# Mutational analysis of a nanobody against an Mrr domain-containing protein

A shallow patchwork of nonpolar side chains and exposed peptide groups poses a chemical problem: a binder must cover the greasy parts while leaving the polar ones a hydrogen-bond partner or access to water. The site studied here, on a restriction endonuclease type IV Mrr domain-containing protein, mixed both kinds of surface across loops, strands and a helix. All structures and effects below were predicted by computation, and none came from a binding measurement.

Target sequence: MNRSLPESQEHQDLVSMMVRHFEKEGYTAINADIPGMTKPAIIYGTNRNHVPDLTAMKSSTFIILEAETSDTILDDHTTSQWSLFADAARKAGGEFHVVVPKGSRSVAEQRAANLGISIDTIWTPK

Starting nanobody: QVQLVESGGGLVQVGGSLRLSCVVSGSVSRLFFIGWYRQAPGKRREMVADIYGNGSTNYAGSVKGRFTISRDNAKKTSYLQMNNVKPEDTGVYYCRLLYPREYWGQGTQVTVSS

Residues were numbered sequentially along each chain, without an antibody numbering scheme, and belong to the nanobody unless assigned to the target. Each mutant was made from, and compared with, the parent, meaning the leading design at that point.

## R96K

R96K, in CDR3, had a strongly negative predicted effect. Arg96 had hydrogen-bonded to the backbone of target Ile42 and lain against target Tyr44, whereas the mutant could not be placed reliably. Lysine keeps the charge but lacks the flat guanidinium group, so reach and shape probably mattered here.

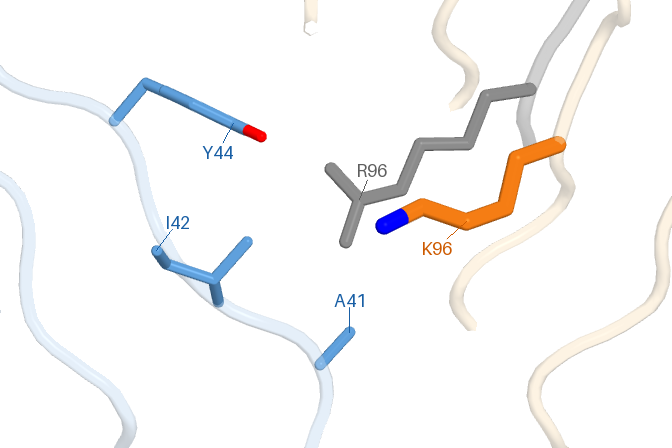
R96K beside target Ala41, Ile42 and Tyr44, with the old side chain in gray, the new one in orange and target residues in blue. In every panel, a dashed line is a polar contact in that particular model; the text counts only contacts that most of the models share.

## S56H

The predicted effect of S56H, in CDR2, was also strongly negative. Ser56 had rested against target Lys91, and with histidine no dependable binding mode emerged. An imidazole ring may have been too bulky beside the lysine.

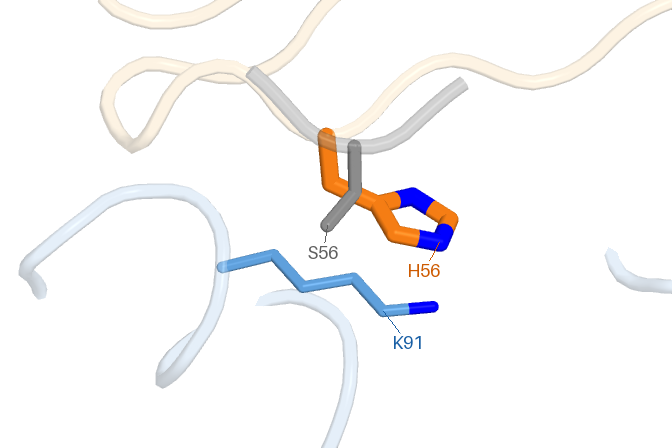
S56H beside target Lys91.

## P100L

For P100L, in CDR3, the predicted effect was negative. Pro100 had contacted target Ala29 and Met57, but the mutant's position on the target was uncertain. Leucine suits such nonpolar partners chemically, which suggested a problem of size or loop shape.

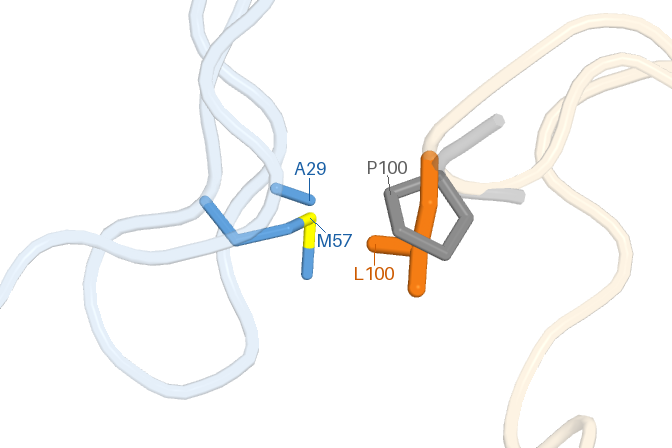
P100L with target Ala29 and Met57.

## N54D and P100G

Together, N54D in CDR2 and P100G in CDR3 had a positive predicted effect, and the mutant became the parent. Asp54, like the asparagine, contacted target Lys91 and formed a backbone-to-backbone hydrogen bond with it. Gly100 only grazed target Ala29, Asn31, Thr55, Met57 and Phe62, while Phe32 lost its contacts with target Met57 and Phe62.

The contacts did not explain the gain. Glycine may have let CDR3 settle differently, or aspartate may have complemented the lysine's charge, but this mutant could not separate the two.

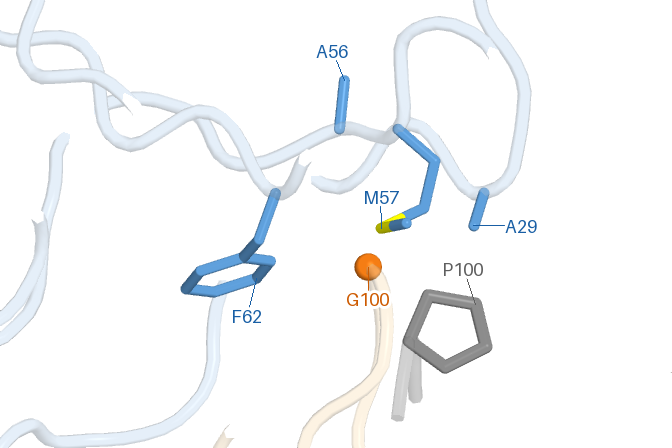
P100G with target Ala29, Ala56, Met57 and Phe62.

## G100F

G100F produced a large negative predicted effect. The light contacts of Gly100 gave way to a complex that could not be modelled with confidence. The target surface nearby apparently offered no room for an aromatic ring.

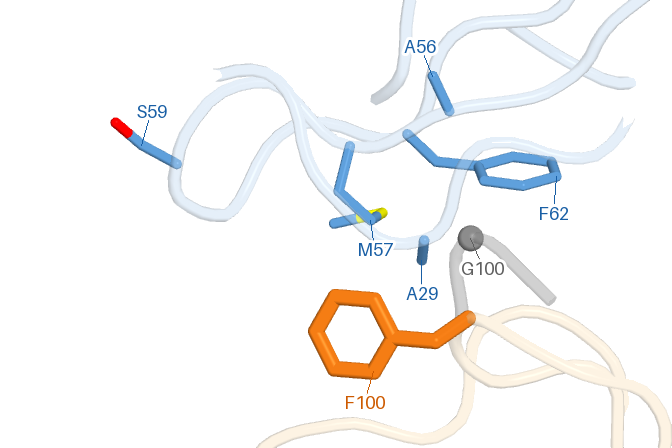
G100F with target Ala29, Ala56, Met57, Ser59 and Phe62.

## D54E

Lengthening the acidic side chain through D54E had a negative predicted effect. Glu54 kept the contact and backbone hydrogen bond with target Lys91. Phe32 even regained target Met57 and Phe62, and the Gly100 backbone bonded to target Asn31. These additions left the decline unexplained, although the shorter side chain may have better suited the CDR2 turn.

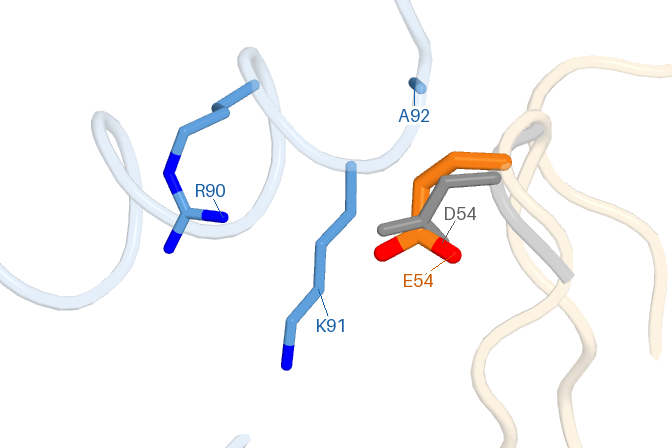
D54E with target Arg90, Lys91 and Ala92.

## F33W and N58W

The predicted effect of combining F33W in CDR1 with N58W in CDR2 was strongly negative. Phe33 had sat against target Ala88 and Ala92 on the helix, and Asn58 had brushed target Tyr44 and Gly45. No reliable arrangement was found for the mutant, perhaps because one or both indole rings crowded the interface.

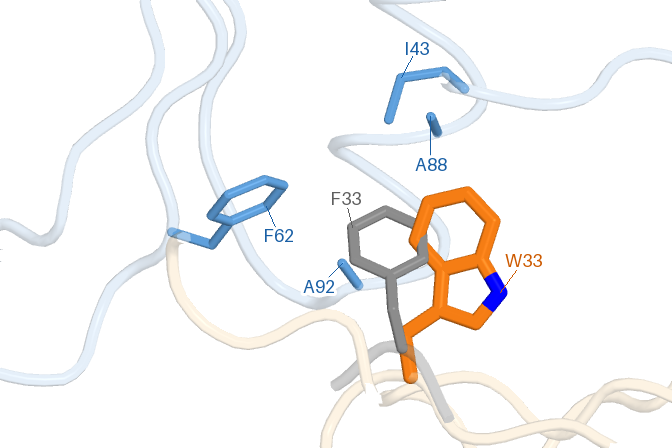
F33W with target Ile43, Phe62, Ala88 and Ala92.

## D54Y and L98Y

D54Y, paired with L98Y in CDR3, gave a strongly negative predicted effect. In the parent, Asp54 had engaged target Lys91 and Leu98 had covered target Ala41. The mutant had no trustworthy placement. Either tyrosine could have been too large for its site, and their contributions were not resolved.

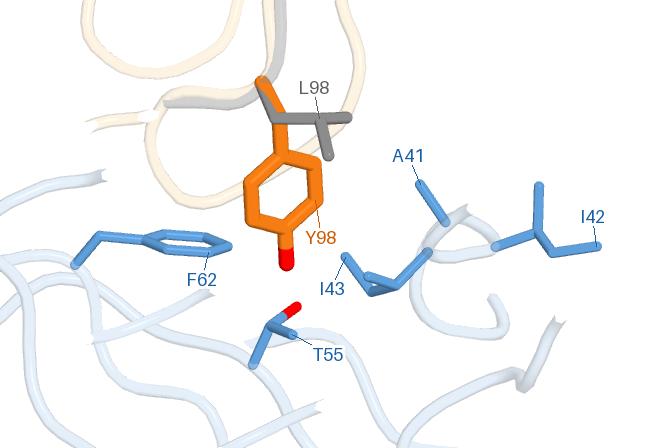
L98Y, with the mutant laid onto the parent's pose, near target Ala41, Ile42, Ile43, Thr55 and Phe62.

## G100V

With G100V, the predicted effect was strongly negative. Gly100 had skimmed the surface around target Ala29 and Met57, and valine left the binding mode undefined. Leucine, phenylalanine and valine had now all fared poorly here, whereas proline and glycine were accommodated. This pointed to a tight turn with little space for a projecting side chain.

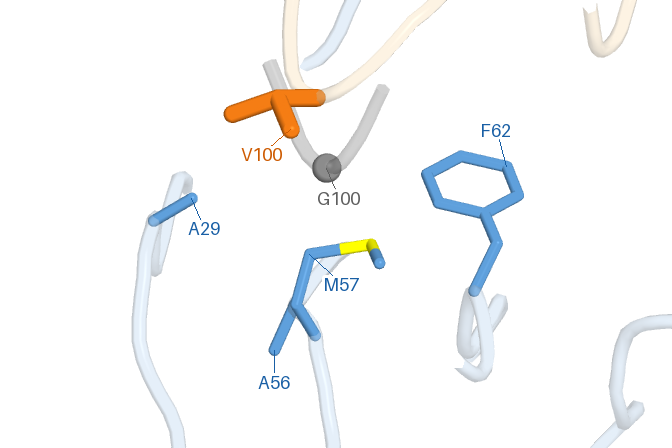
G100V with target Ala29, Ala56, Met57 and Phe62.

## G53L and R101D

A positive predicted effect followed G53L in CDR2 and R101D in CDR3, and both were carried forward. Leu53 lay against target Ala92, although the glycine's backbone hydrogen bond to target Lys91 was lost. Arg101 had only brushed target Ala29 and Asn31, whereas Asp101 hydrogen-bonded to that asparagine. Phe32 also recovered target Met57 and Phe62, and Tyr52 reached target Ala88.

Both changes made chemical sense, with a hydrocarbon covering a methyl group and a carboxylate accepting a bond from an amide. Neither could be credited alone.

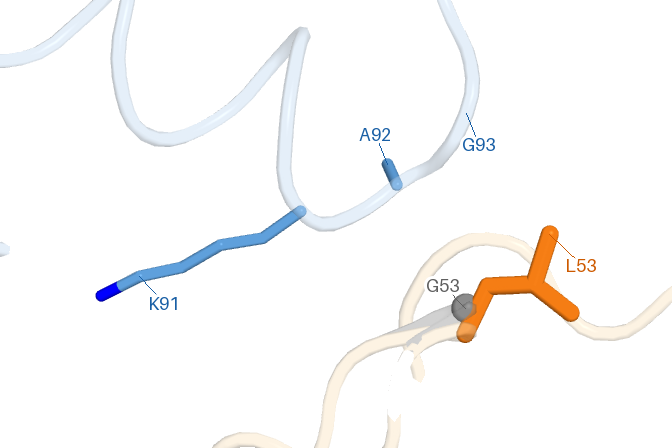
G53L with target Lys91, Ala92 and Gly93.

## Y52I and D101V

Y52I in CDR2 and D101V in CDR3 had a large negative predicted effect. Tyr52 had spanned target Ala88, Lys91 and Ala92, and Asp101 had bonded to target Asn31. The mutant could not be positioned with any certainty. Isoleucine lacks the ring's broad face and valine has no polar side-chain group, so either loss may have been responsible.

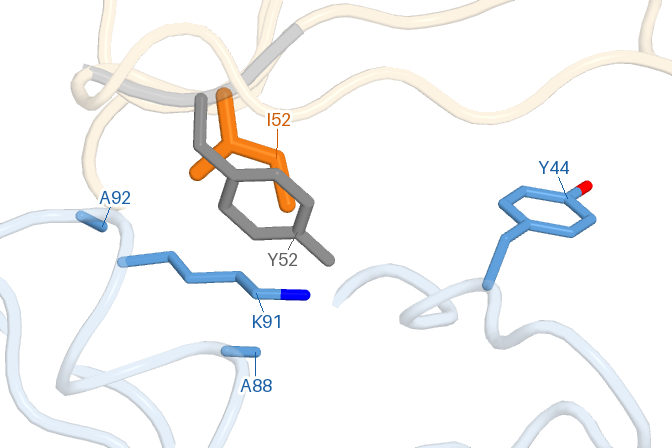
Y52I with target Tyr44, Ala88, Lys91 and Ala92.

## D54N

The predicted effect of the reversion D54N was essentially neutral, and the parent kept aspartate. Asn54 made the same contact and backbone hydrogen bond with target Lys91. Negative charge therefore seemed dispensable here. By inference, P100G may have driven the earlier joint gain, although the parent had changed since.

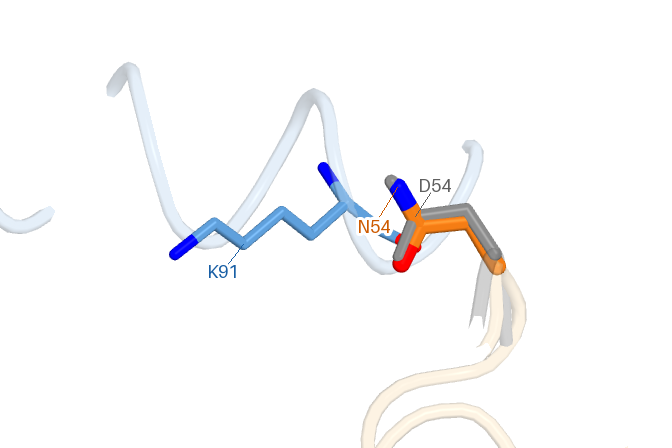
D54N beside target Lys91.

## Y52L and L53V

For the neighbouring mutations Y52L and L53V, the predicted effect was strongly negative. Tyr52 and Leu53 had together covered the end of the target helix from Ala88 to Ala92, and the mutant yielded no credible complex. Both replacements were nonpolar but smaller, and may have left that surface poorly covered.

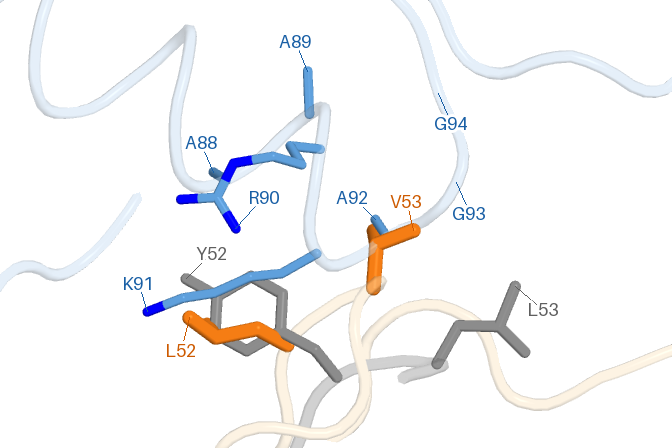
Y52L and L53V, with the mutant laid onto the parent's pose, beside target residues Ala88 through Gly94.

## F32L

F32L, in CDR1, had a positive predicted effect and supplied the next parent. Phe32 had touched target Met57, Phe62 and Ala92, and Leu32 kept the methionine and phenylalanine contacts while releasing the alanine. A smaller, more flexible hydrophobic side chain may have fitted these strand residues more comfortably.

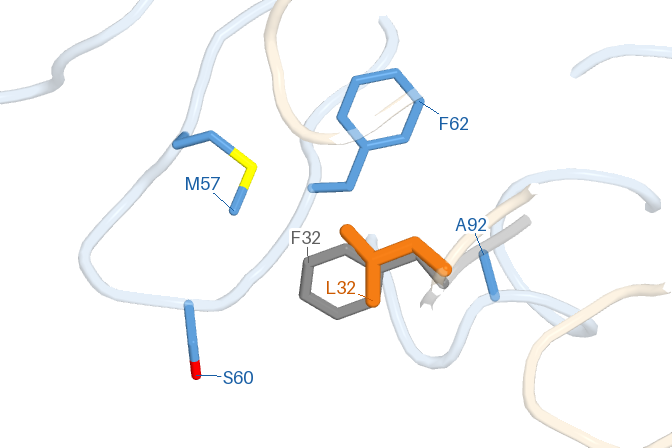
F32L with target Met57, Ser60, Phe62 and Ala92.

## L53V

On its own, L53V had a negative predicted effect. Val53 still contacted target Ala92, as leucine had, so the difference was not evident from the contacts. A shorter side chain branched close to the backbone may have fitted less well. The decline was milder than when Y52L accompanied it, hinting that losing Tyr52 had added to the cost, albeit in another parent.

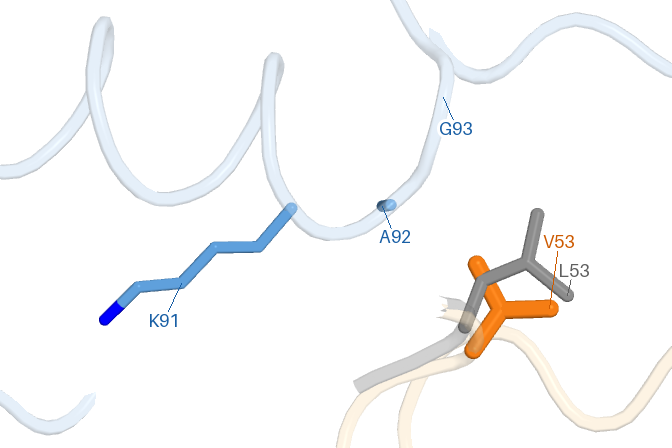
L53V with target Lys91, Ala92 and Gly93.

## F33I

The predicted effect was positive for F33I, which was retained. Phe33 had contacted target Ile43, Phe62, Ala88 and Ala92, whereas Ile33 touched only Ala92. Meanwhile, Leu53 gained a backbone-to-backbone hydrogen bond with target Lys91. Removing bulk may have let CDR2 seat better against the helix, outweighing the lost contacts.

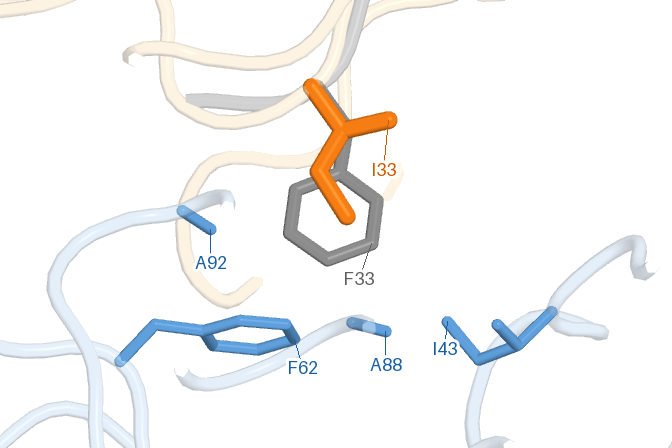
F33I with target Ile43, Phe62, Ala88 and Ala92.

## Y52W and L98I

Introducing Y52W with L98I had a strongly negative predicted effect. Trp52 kept the tyrosine's contacts with target Ala88 and Lys91 and added target Ile43 and Ala92. Ile98 kept target Ala41 and added target Phe62. However, Ile33 lost target Ala92, and Asn58 lost its hydrogen bonds to the backbone of target Tyr44 and Gly45. The new nonpolar contacts apparently came at the expense of these bonds, though neither mutation was isolated.

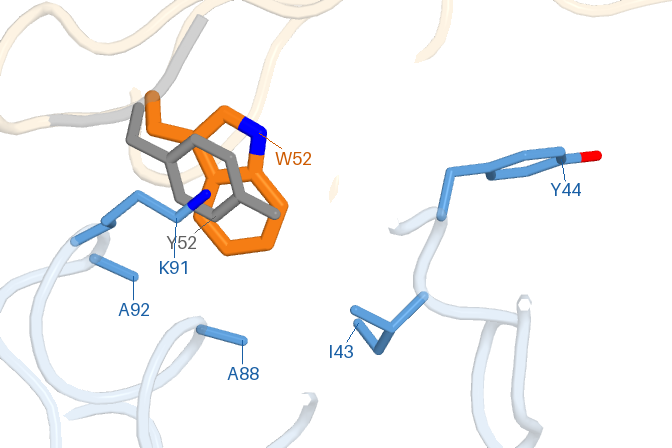
Y52W with target Ile43, Tyr44, Ala88, Lys91 and Ala92.

## Y52R and L53S

Y52R and L53S together gave a large negative predicted effect. Arg52 hydrogen-bonded to the backbone of target Tyr44 and still touched target Lys91, but lost the tyrosine's contact with target Ala88. Ser53 kept the leucine's interactions and added hydrogen bonds to the backbone of target Lys91 and Ala92, while Leu98 reached target Phe62.

The extra bonds may not have repaid the cost of stripping water from polar groups and reducing hydrophobic cover. Arginine also placed a positive charge near the target lysine.

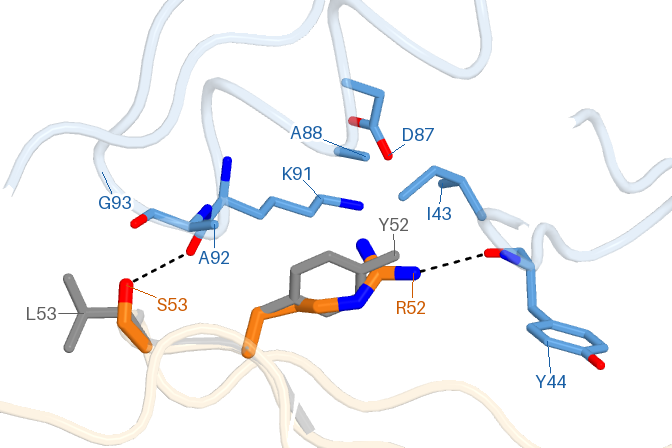
Y52R and L53S with target Ile43, Tyr44, Asp87, Ala88, Lys91, Ala92 and Gly93.

## The resulting design and the requirements of the site

The best design overall carried F32L, F33I, G53L, N54D, P100G and R101D. Its predicted effect relative to the starting nanobody was strongly positive, and its interface was modelled with confidence.

Final nanobody: QVQLVESGGGLVQVGGSLRLSCVVSGSVSRLLIIGWYRQAPGKRREMVADIYLDGSTNYAGSVKGRFTISRDNAKKTSYLQMNNVKPEDTGVYYCRLLYGDEYWGQGTQVTVSS

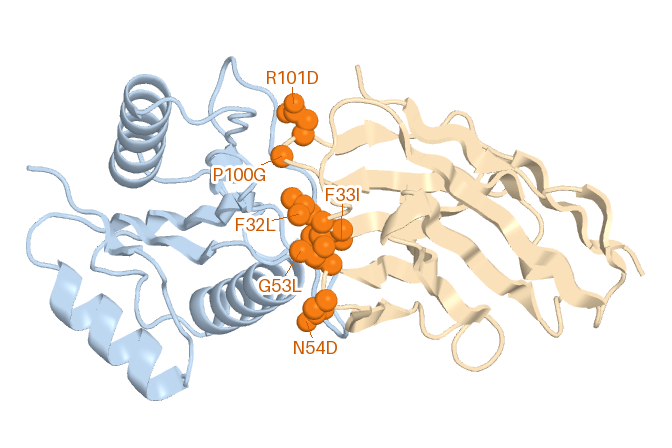
The whole final complex, with the target in pale blue, the nanobody in pale orange and side chains that differ from the start as orange spheres.

At the target helix (Ala88, Lys91 and Ala92), the predictions favored nonpolar cover from Ile33, Tyr52 and Leu53, with backbone hydrogen bonds from positions 53 and 54. Short polar side chains suited the neighbourhood of target Lys91: aspartate or asparagine at 54 and serine at 56. Every replacement of Tyr52 fared poorly, although each came with a second mutation.

Along the target loop from Ala41 to Gly45, the favored design used Arg96 and Asn58 to bond to the backbone. Leu98 and Glu102 lay against target Ala41, and the untested framework residues Tyr37 and Met47 against target Tyr44. On the strands, the predictions favored leucine at 32 against target Met57 and Phe62, with glycine at 100 nearby and Asp101 bonding to target Asn31.

The predictions disfavored projecting side chains at 100, lysine at 96, histidine at 56, glutamate at 54 and valine at 53, as well as every pair of mutations that introduced tryptophan or tyrosine. Overall, they favored moderately sized hydrophobic side chains and preserved bonds to the target backbone over simply adding contacts.